Edits to an antibody Fv against a putative quinol monooxygenase

The target is a putative quinol monooxygenase from Micrococcales.

Target sequence: MYSVWVTLQVIAERETHFREAIAANAAASITDEPGCLSFDVIELDPEKLVFAFYERYASPEAFHEAHRQTPHYCEWRKAVETDVVPGSQVVTTGNLWLQK

Starting Fv, numbered sequentially along each chain: VH: EVQLQQSGAELVRPGASVKLSCKASGYNFAEYLMHWVKQTPVHGLEWIGAIETKRGETVYNQKFKGKATLTADISSTTAYMELRSLTSEDSAVYFCISLSLPSPKRYWGQGTTLTVSS VL: DIVMTQSPSSLAVSAGEKVTLSCKSSQSLLDLFNEPIDLAWYQQKPGLSPTLLIYWNERRASGVPDRFTGSGSGTDFTLTITSVQAEDLAVYYCKQNDPPQTFGGGTKLEIK

Predicted starting complex, target first:
Amino acid sequence: MYSVWVTLQVIAERETHFREAIAANAAASITDEPGCLSFDVIELDPEKLVFAFYERYASPEAFHEAHRQTPHYCEWRKAVETDVVPGSQVVTTGNLWLQK
Amino acid sequence: EVQLQQSGAELVRPGASVKLSCKASGYNFAEYLMHWVKQTPVHGLEWIGAIETKRGETVYNQKFKGKATLTADISSTTAYMELRSLTSEDSAVYFCISLSLPSPKRYWGQGTTLTVSS
Amino acid sequence: DIVMTQSPSSLAVSAGEKVTLSCKSSQSLLDLFNEPIDLAWYQQKPGLSPTLLIYWNERRASGVPDRFTGSGSGTDFTLTITSVQAEDLAVYYCKQNDPPQTFGGGTKLEIK
């Protein structure tokens, strides 16, 4: 299993569009991708509009080769360009070592 | 076994349209993207776009917007690419490609040769 | 779009020789968050569809002989074939996977 952790800060004027865009990406990822196991959207700081996404994939290929090529991911990428503070998005990946 | 069987060679005149097909078998067609790639001697391989076969959502390389239209029919497990307003620059071999998980197998159709000639 | 430039466009070598094929990207593929580096190499033998040789820059696909090695980082990537064999006659393509995915122009390898 392959975990993906994303953090970012949202542009205040774009909050509504951002929330719609990430909800659409998360929903489509779960519905349309057999390799996407979970997709959690987390508010880290509601006042500063800092969010995290915790995503789990069946394998690294399910993220890098499948998820990142989907139409819904490509629409998400466009939303990042308009809704996210430039330079604030950080993506961290890892293989699951221990799960209880 | 996974197989992608593409339609036969096409010879068409400039200005016409053509619809190429890619019939899939041996896996759940509705669960995976179908990609399309163009091959010419001059430019090599070029990614055209992909379709989510279940819902018909598409993403295109900007270079091929307006030229290519991707569709899919779940009941026949067949993906289609329509190329419009053909010119000699559209003469190529076209491949369909499906990704099989967990990794890293790529299943390519045998290719369809399109020749656009007056 | 990221442009992938391959060199040389063609070469001919004797069996048993070592060859190195170059692939350069117009933007760095090195990303703190994009490990592994998502660069692939494909082999296309005459009259056949392409097949995957190397993925994630350095990983051999299933069934690919040890003589094929991918390496590089940033903008400069190489495919090395040690002890080239007659069946290695093909065109070799690199591909980057950041949307829109793009291929290099290919390198044709001939065996003397």

All structures and binding changes described here are computed predictions, not measurements.

The first mutant carries VL E35I, R59K and P99L. Originally, VL E35 in CDR-L1 only grazes the target, VL R59 makes no steady contact, and VL P99 in CDR-L3 rests on target Y73 and C74. With these edits predicted affinity rises, and the mutant becomes the current lead. VL I35 packs against target F63, R68 and V91, VL L99 meets target Q69, and VL K59 stays unengaged. Nearby, VL D31 gains a salt bridge to target R68. Isoleucine probably suits this largely nonpolar patch better than glutamate, although its contribution is not isolated.

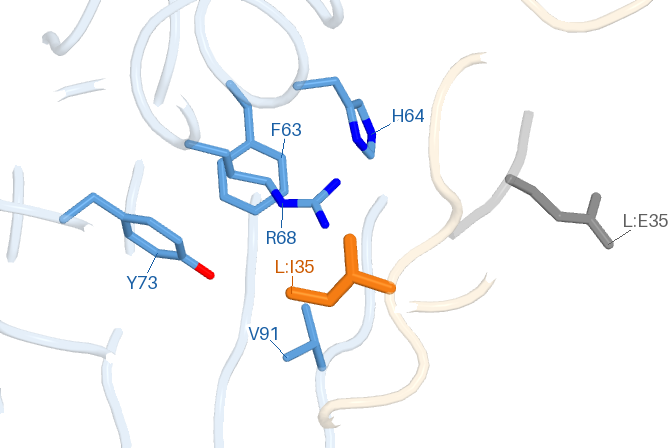
VL E35I (old side chain gray, new orange) near target F63, R68 and V91 (blue), with the old binder laid onto the new pose. Only one of the repeated predictions is pictured each time, with dashes for its possible hydrogen bonds; some don't hold up in repeat predictions, and the text doesn't count them.

VH E31L and L101Q replace a CDR-H1 glutamate lying on target P34 and a CDR-H3 leucine lying on target E61 and A62. With both in place, the Fv is predicted to bind far worse than the current lead. VH L31 still meets target P34, but VH Q101 hardly reaches the surface. Either the lost charge or the lost nonpolar packing could be responsible.

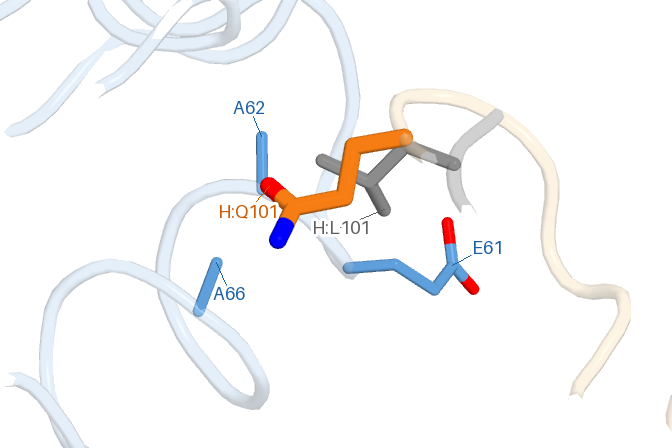
VH L101Q with target E61, A62 and A66.

VH E31S and E57I remove glutamates that touch target P34 and P71, respectively. Computed affinity stands far below that of the current lead. The complex has no reliable predicted arrangement, so contacts cannot explain the loss.

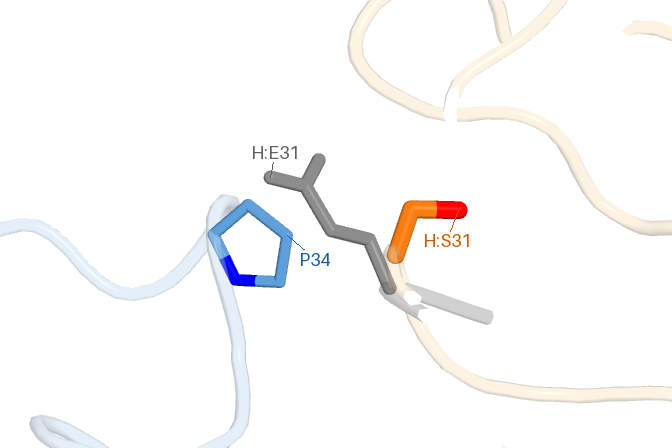
VH E31S beside target P34.

The next mutant combines VH E52D with VL W56T and N97S. VH E52 touches target P71 and hydrogen-bonds to H72, VL W56 lies against target H64, and VL N97 hydrogen-bonds to target E65 and Q69. These edits produce much weaker predicted binding and are dropped. The mutant cannot be placed on the target with confidence; shortening three contacting side chains at once may remove too much support.

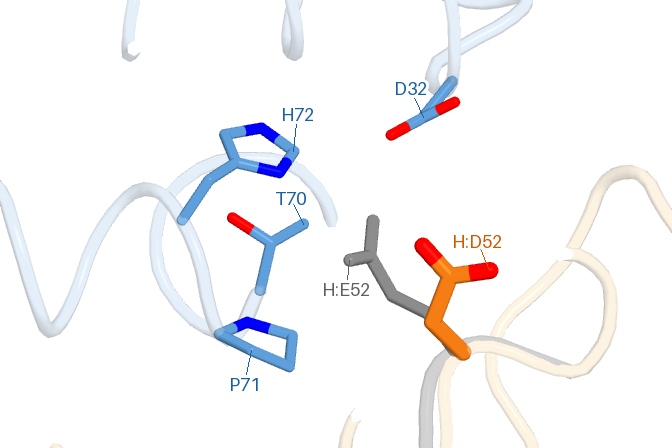
VH E52D with target D32, T70, P71 and H72.

VH R55S removes a CDR-H2 salt bridge to target D32, while VL D38L replaces a CDR-L1 aspartate pressed against the like-charged target E65. Modelled affinity rises, and this mutant becomes the current lead. VH S55 scarcely touches the target, whereas VL L38 packs against target H64 and E65, and VL W56 regains contact with target P60 and E61. Relief of charge repulsion plausibly outweighs any cost of losing the salt bridge.

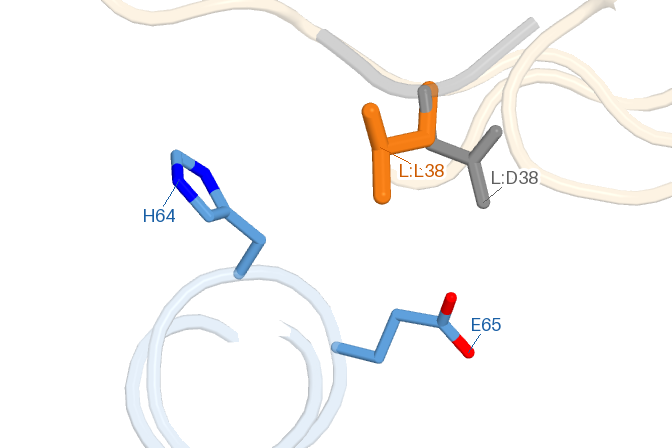
VL D38L with target H64 and E65.

VL D31E lengthens the aspartate paired with target R68, and VL N97E changes a residue hydrogen-bonded to target Q69 and the H64 backbone. The resulting Fv is expected to bind worse and is set aside. VL E31 has no steady contact, and VL E97 bonds only to target Q69. The salt bridge may depend on side-chain length, and another acid near target E65 may also be unfavorable.

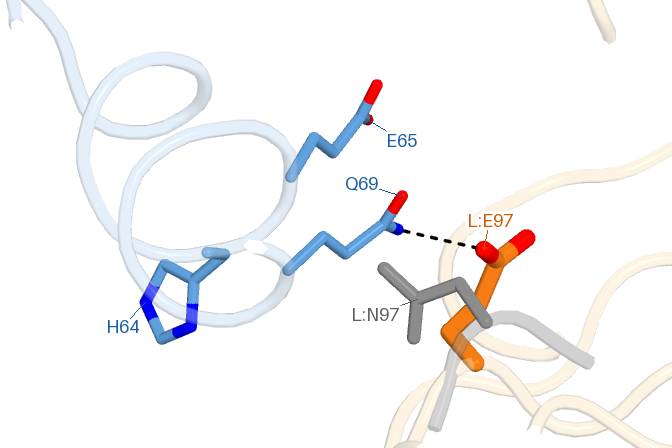
VL N97E with target H64, E65 and Q69.

VH E31D shortens the acid on target P34, and VH E52L replaces a glutamate that contacts target P71 and H72 and sits near the acidic D32. Predicted affinity stands above that of the current lead, and both edits are carried forward. VH D31 keeps its contact, while VH L52 gives up the hydrogen bond to target H72 and packs against D32. Removing another like-charge pair is a likely reason for the gain.

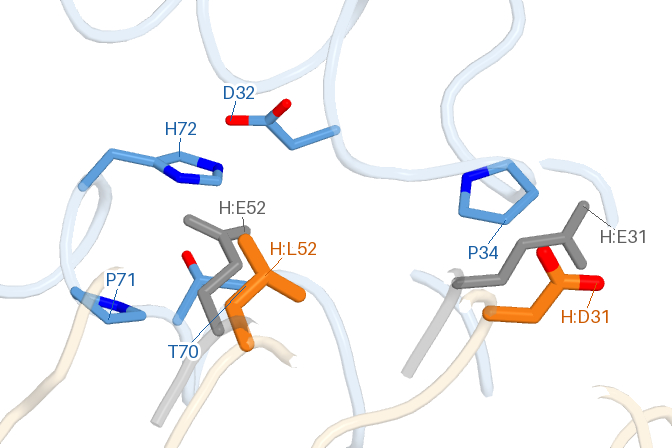
VH E52L and E31D with target D32, P34, P71 and H72.

VH K54R alters a lysine that touches target D32 and hydrogen-bonds to the T31 backbone, and VL D98T replaces the CDR-L3 aspartate paired with target R77. The result is much weaker computed binding, and neither edit is kept. Both new residues only brush the target. The loss of two specific polar interactions probably explains the decline, though their shares are unknown.

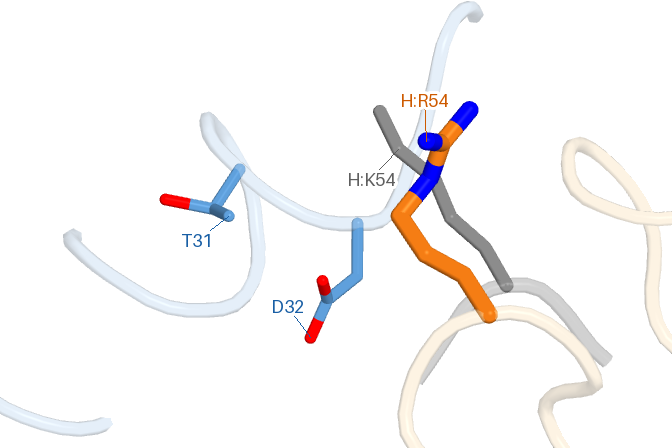
VH K54R with target T31 and D32.

VL D31K reverses the charge facing target R68, and VL N97Y enlarges a residue whose backbone bonds to target Q69. Predicted affinity falls steeply, leaving the current lead in place. VL Y97 keeps that bond and adds one to target E65, but VL K31 makes no steady contact, and VL F33 and I35 lose part of their packing. A lysine facing an arginine may unsettle CDR-L1 as a whole.

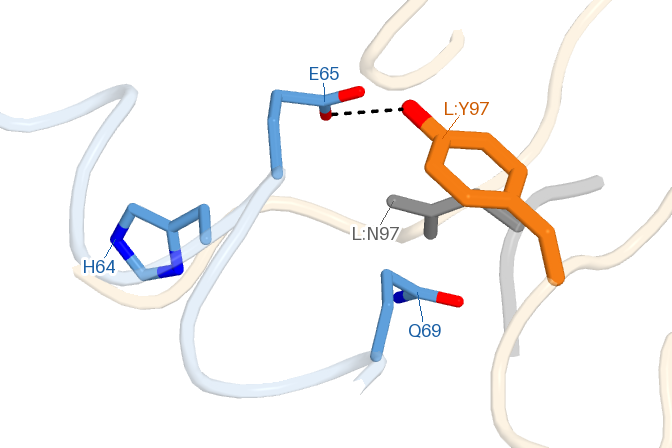
VL N97Y with target H64, E65 and Q69.

VH L101N and P102K change adjacent CDR-H3 residues that, in the current lead, only graze target E61. With these edits the Fv is modelled as binding worse, and they are discarded. VH N101 makes backbone hydrogen bonds with target S59 and A62, and VH K102 makes little contact. Packing on target E65, T70 and C74 is reduced elsewhere, which may outweigh the new bonds.

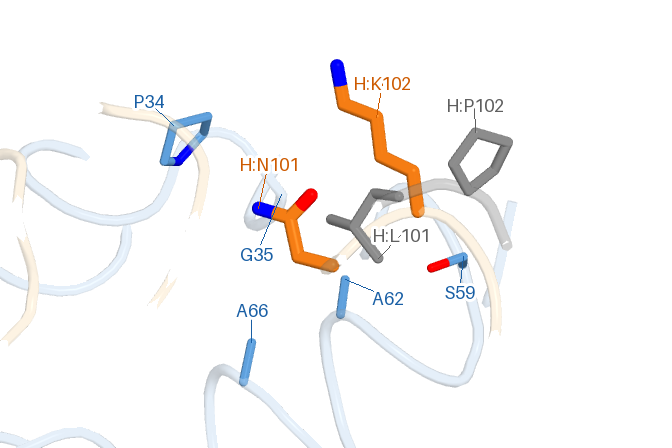
VH L101N and P102K near target P34, S59 and A62, with the old binder laid onto the new pose.

VH P102R and P104G replace two CDR-H3 prolines that lie loosely by target E61, the second also by E65. Computed affinity exceeds that of the current lead, which this mutant replaces. VH R102 and its neighbor L101 now both pack against target P34, while VH G104 remains marginal. Removing the prolines may free the loop to settle against this part of the target.

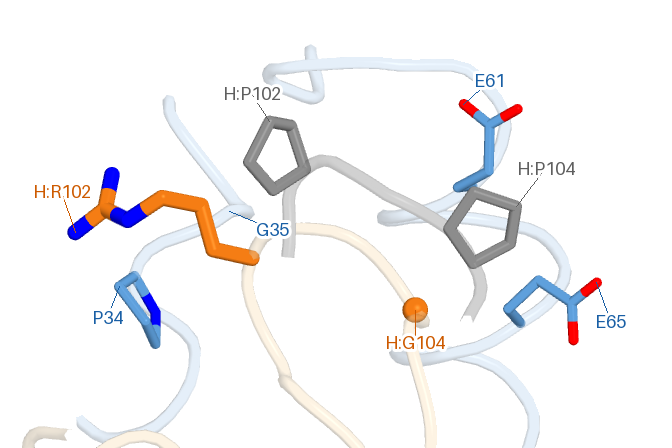
VH P102R and P104G near target P34, E61 and E65, with the old binder laid onto the new pose.

VH L99K changes a CDR-H3 leucine in faint contact with target E65, A66 and Q69, and VL N97I changes a residue bonded through its backbone to target Q69. They leave predicted binding essentially unaltered and are not adopted. VH K99 forms a salt bridge with target E65 and a hydrogen bond with Q69, while VL I97 retains the backbone bond. The cost of stripping water from the lysine may offset its new interactions.

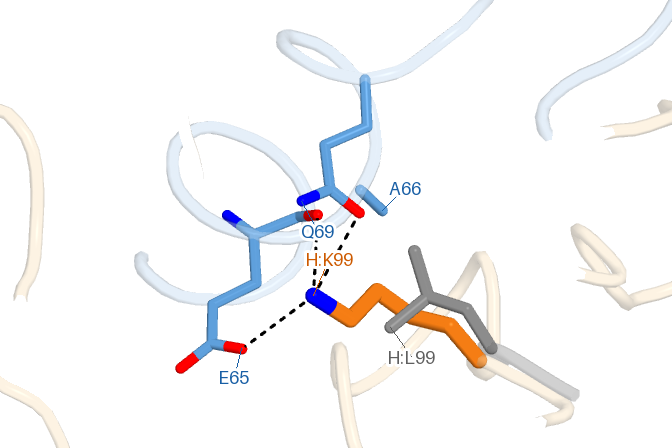
VH L99K with target E65, A66 and Q69.

VL L32F is paired with the framework edit VL Y55D. VL L32 rests on target R77 and V80 and bonds through its backbone to Q89, while VL Y55 skims target E65. Modelled affinity holds about steady, and the current lead stays. VL F32 keeps those contacts except the one with target R77. VL D55 brings a like charge near target E65 without evident net cost, perhaps because it is peripheral.

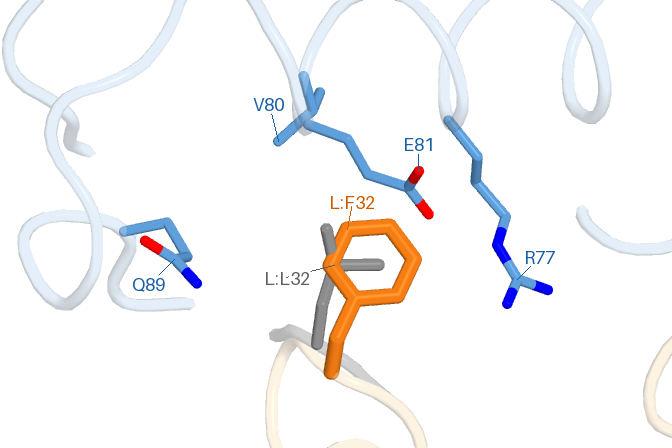
VL L32F with target R77, V80, E81 and Q89.

VH L33Y enlarges a CDR-H1 leucine lying on target Q69, and VH S55K replaces a serine that hardly reaches target D32. This Fv is predicted to bind far worse and is rejected. VH Y33 hydrogen-bonds to the target Q69 backbone and VH K55 pairs with target D32, yet VL L38 and W56 lose packing on target E65, and VH V59 leaves target C74. The larger side chains may gain local contacts at the expense of the wider fit.

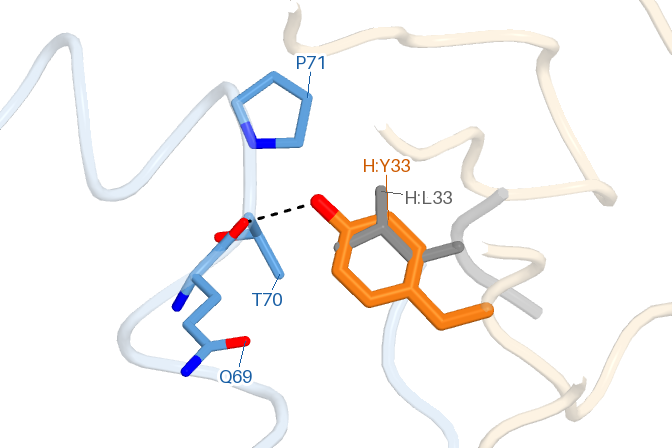
VH L33Y with target Q69, T70 and P71.

VH T58A, at a CDR-H2 residue that only skirts target P71, accompanies VL L32F, at the leucine contacting target R77, V80 and Q89. Expected affinity stands about level with that of the current lead, which is retained. VH A58 remains marginal, and VL F32 again keeps target V80 and Q89 but not R77. The aromatic ring appears to offer no advantage over leucine.

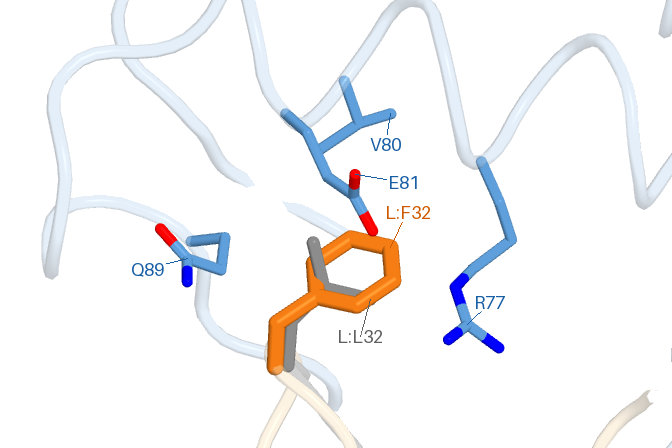
VL L32F beside target R77, V80 and Q89.

VH L33I, E57K and R102K alter residues that pack against target Q69, P71 and P34, respectively. Together they produce little change in computed binding and are not carried forward. VH I33 loosens its contact, VH K57 adds a salt bridge to target D32, and VH K102 stays on target P34 while its backbone bonds to S59. VL L38 loses its packing, so gains and losses may cancel.

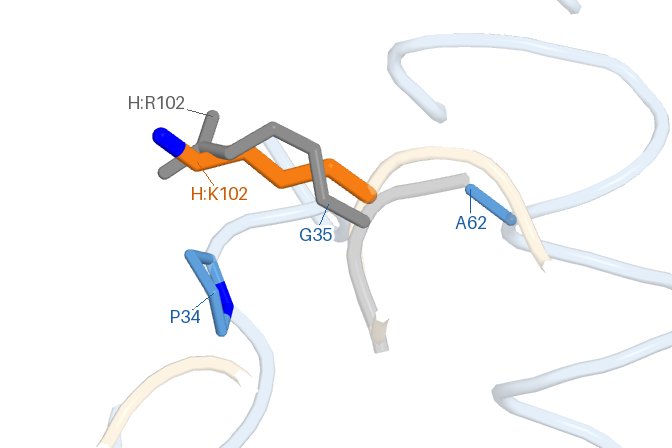
VH R102K with target P34, G35 and A62.

Another mutant joins VH V59M to VL W56I and D98Q. VH V59 touches target P71 and C74, VL W56 in CDR-L2 spans target P60, E61, H64 and E65, and VL D98 pairs with target R77. Predicted affinity falls, and the edits are dropped. VH M59 additionally reaches target T70, but VL I56 touches only target E65, and VL Q98 trades the salt bridge for a hydrogen bond. Losing the broad indole surface, the charge pair or both is the likely cause.

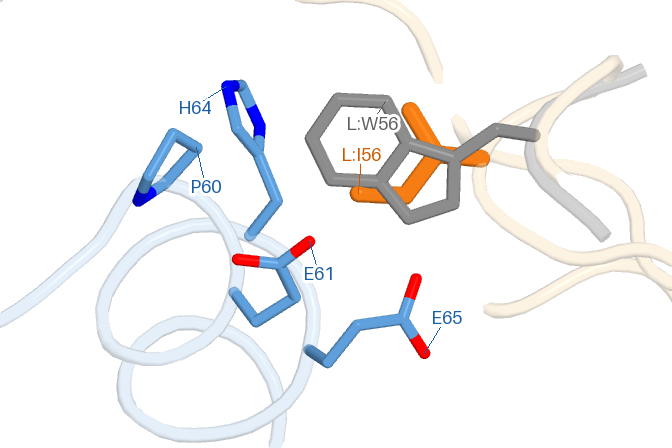
VL W56I with target P60, E61, H64 and E65.

VH T58R is combined with VL L32Y and F33G. VH T58 grazes target P71, VL L32 contacts target R77, V80 and Q89, and VL F33 covers target V80, Q89 and V91. With all three in place, the Fv is expected to bind about as well as the current lead, which stays. VH R58 remains marginal and VL G33 loses contact, but VL Y32 hydrogen-bonds to target R77 and Q89 and packs against Q89 and V91. The tyrosine may compensate for the missing phenylalanine.

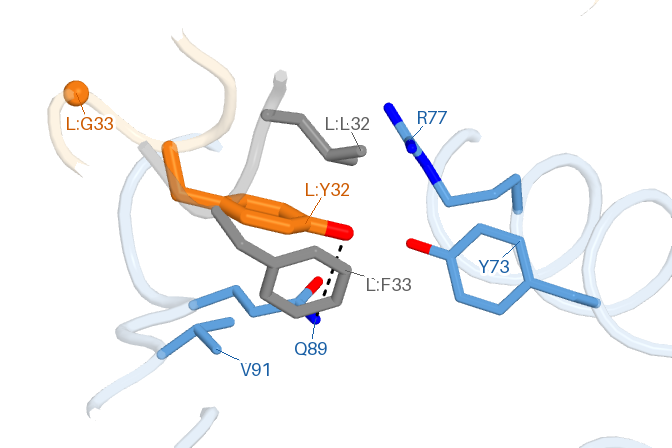
VL L32Y and F33G near target R77, Q89 and V91, with the old binder laid onto the new pose.

The best design overall carries VH E31D, E52L, R55S, P102R and P104G with VL E35I, D38L, R59K and P99L. It is predicted to bind far better than the starting Fv, and its interface is modelled with confidence.

Final Fv: VH: EVQLQQSGAELVRPGASVKLSCKASGYNFADYLMHWVKQTPVHGLEWIGAILTKSGETVYNQKFKGKATLTADISSTTAYMELRSLTSEDSAVYFCISLSLRSGKRYWGQGTTLTVSS VL: DIVMTQSPSSLAVSAGEKVTLSCKSSQSLLDLFNIPILLAWYQQKPGLSPTLLIYWNEKRASGVPDRFTGSGSGTDFTLTITSVQAEDLAVYYCKQNDLPQTFGGGTKLEIK

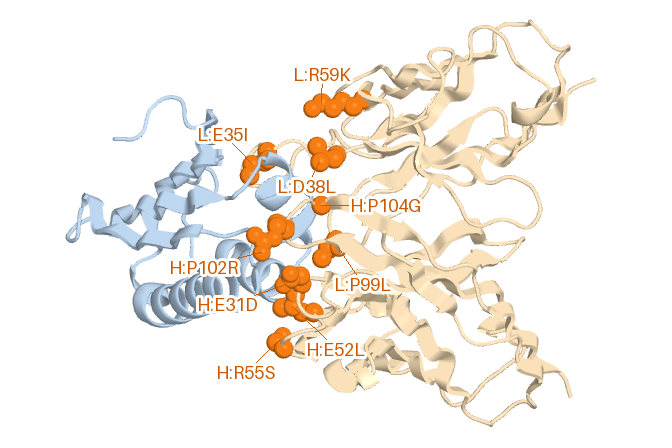
The whole final complex, with the target pale blue, the binder pale orange and side chains that differ from the start as orange spheres.

For this target, the predictions favor nonpolar packing supported by a few well-placed charges, although every mutant combines edits and single-position preferences remain inferences. Aliphatic residues are preferred to acids at VL 35, against target F63, R68 and V91, and at VL 38 and VH 52, where acids sit close to target E65 and D32. Tryptophan suits VL 56, across the target helix from P60 to E65. VH L33 lies on target Q69, VH L52 and V59 on target P71, and VH L101 and a long basic residue at VH 102 on target P34. A large side chain at VL 32 or 33 appears able to cover target Q89 and V91.

The favored polar contacts are VL D31 with target R68, VL D98 with target R77, and VH K54 with the target T31 backbone, alongside the unedited salt bridge from VH R106 to target E65. An acid also seems preferable at VH 31, for reasons the contacts do not reveal. The predictions argue against disturbing these residues, shrinking VL W56, placing a polar amide at VH 101, or enlarging VH 33 and 55 together. An added hydrogen bond or salt bridge is not expected to be enough when the surrounding packing suffers.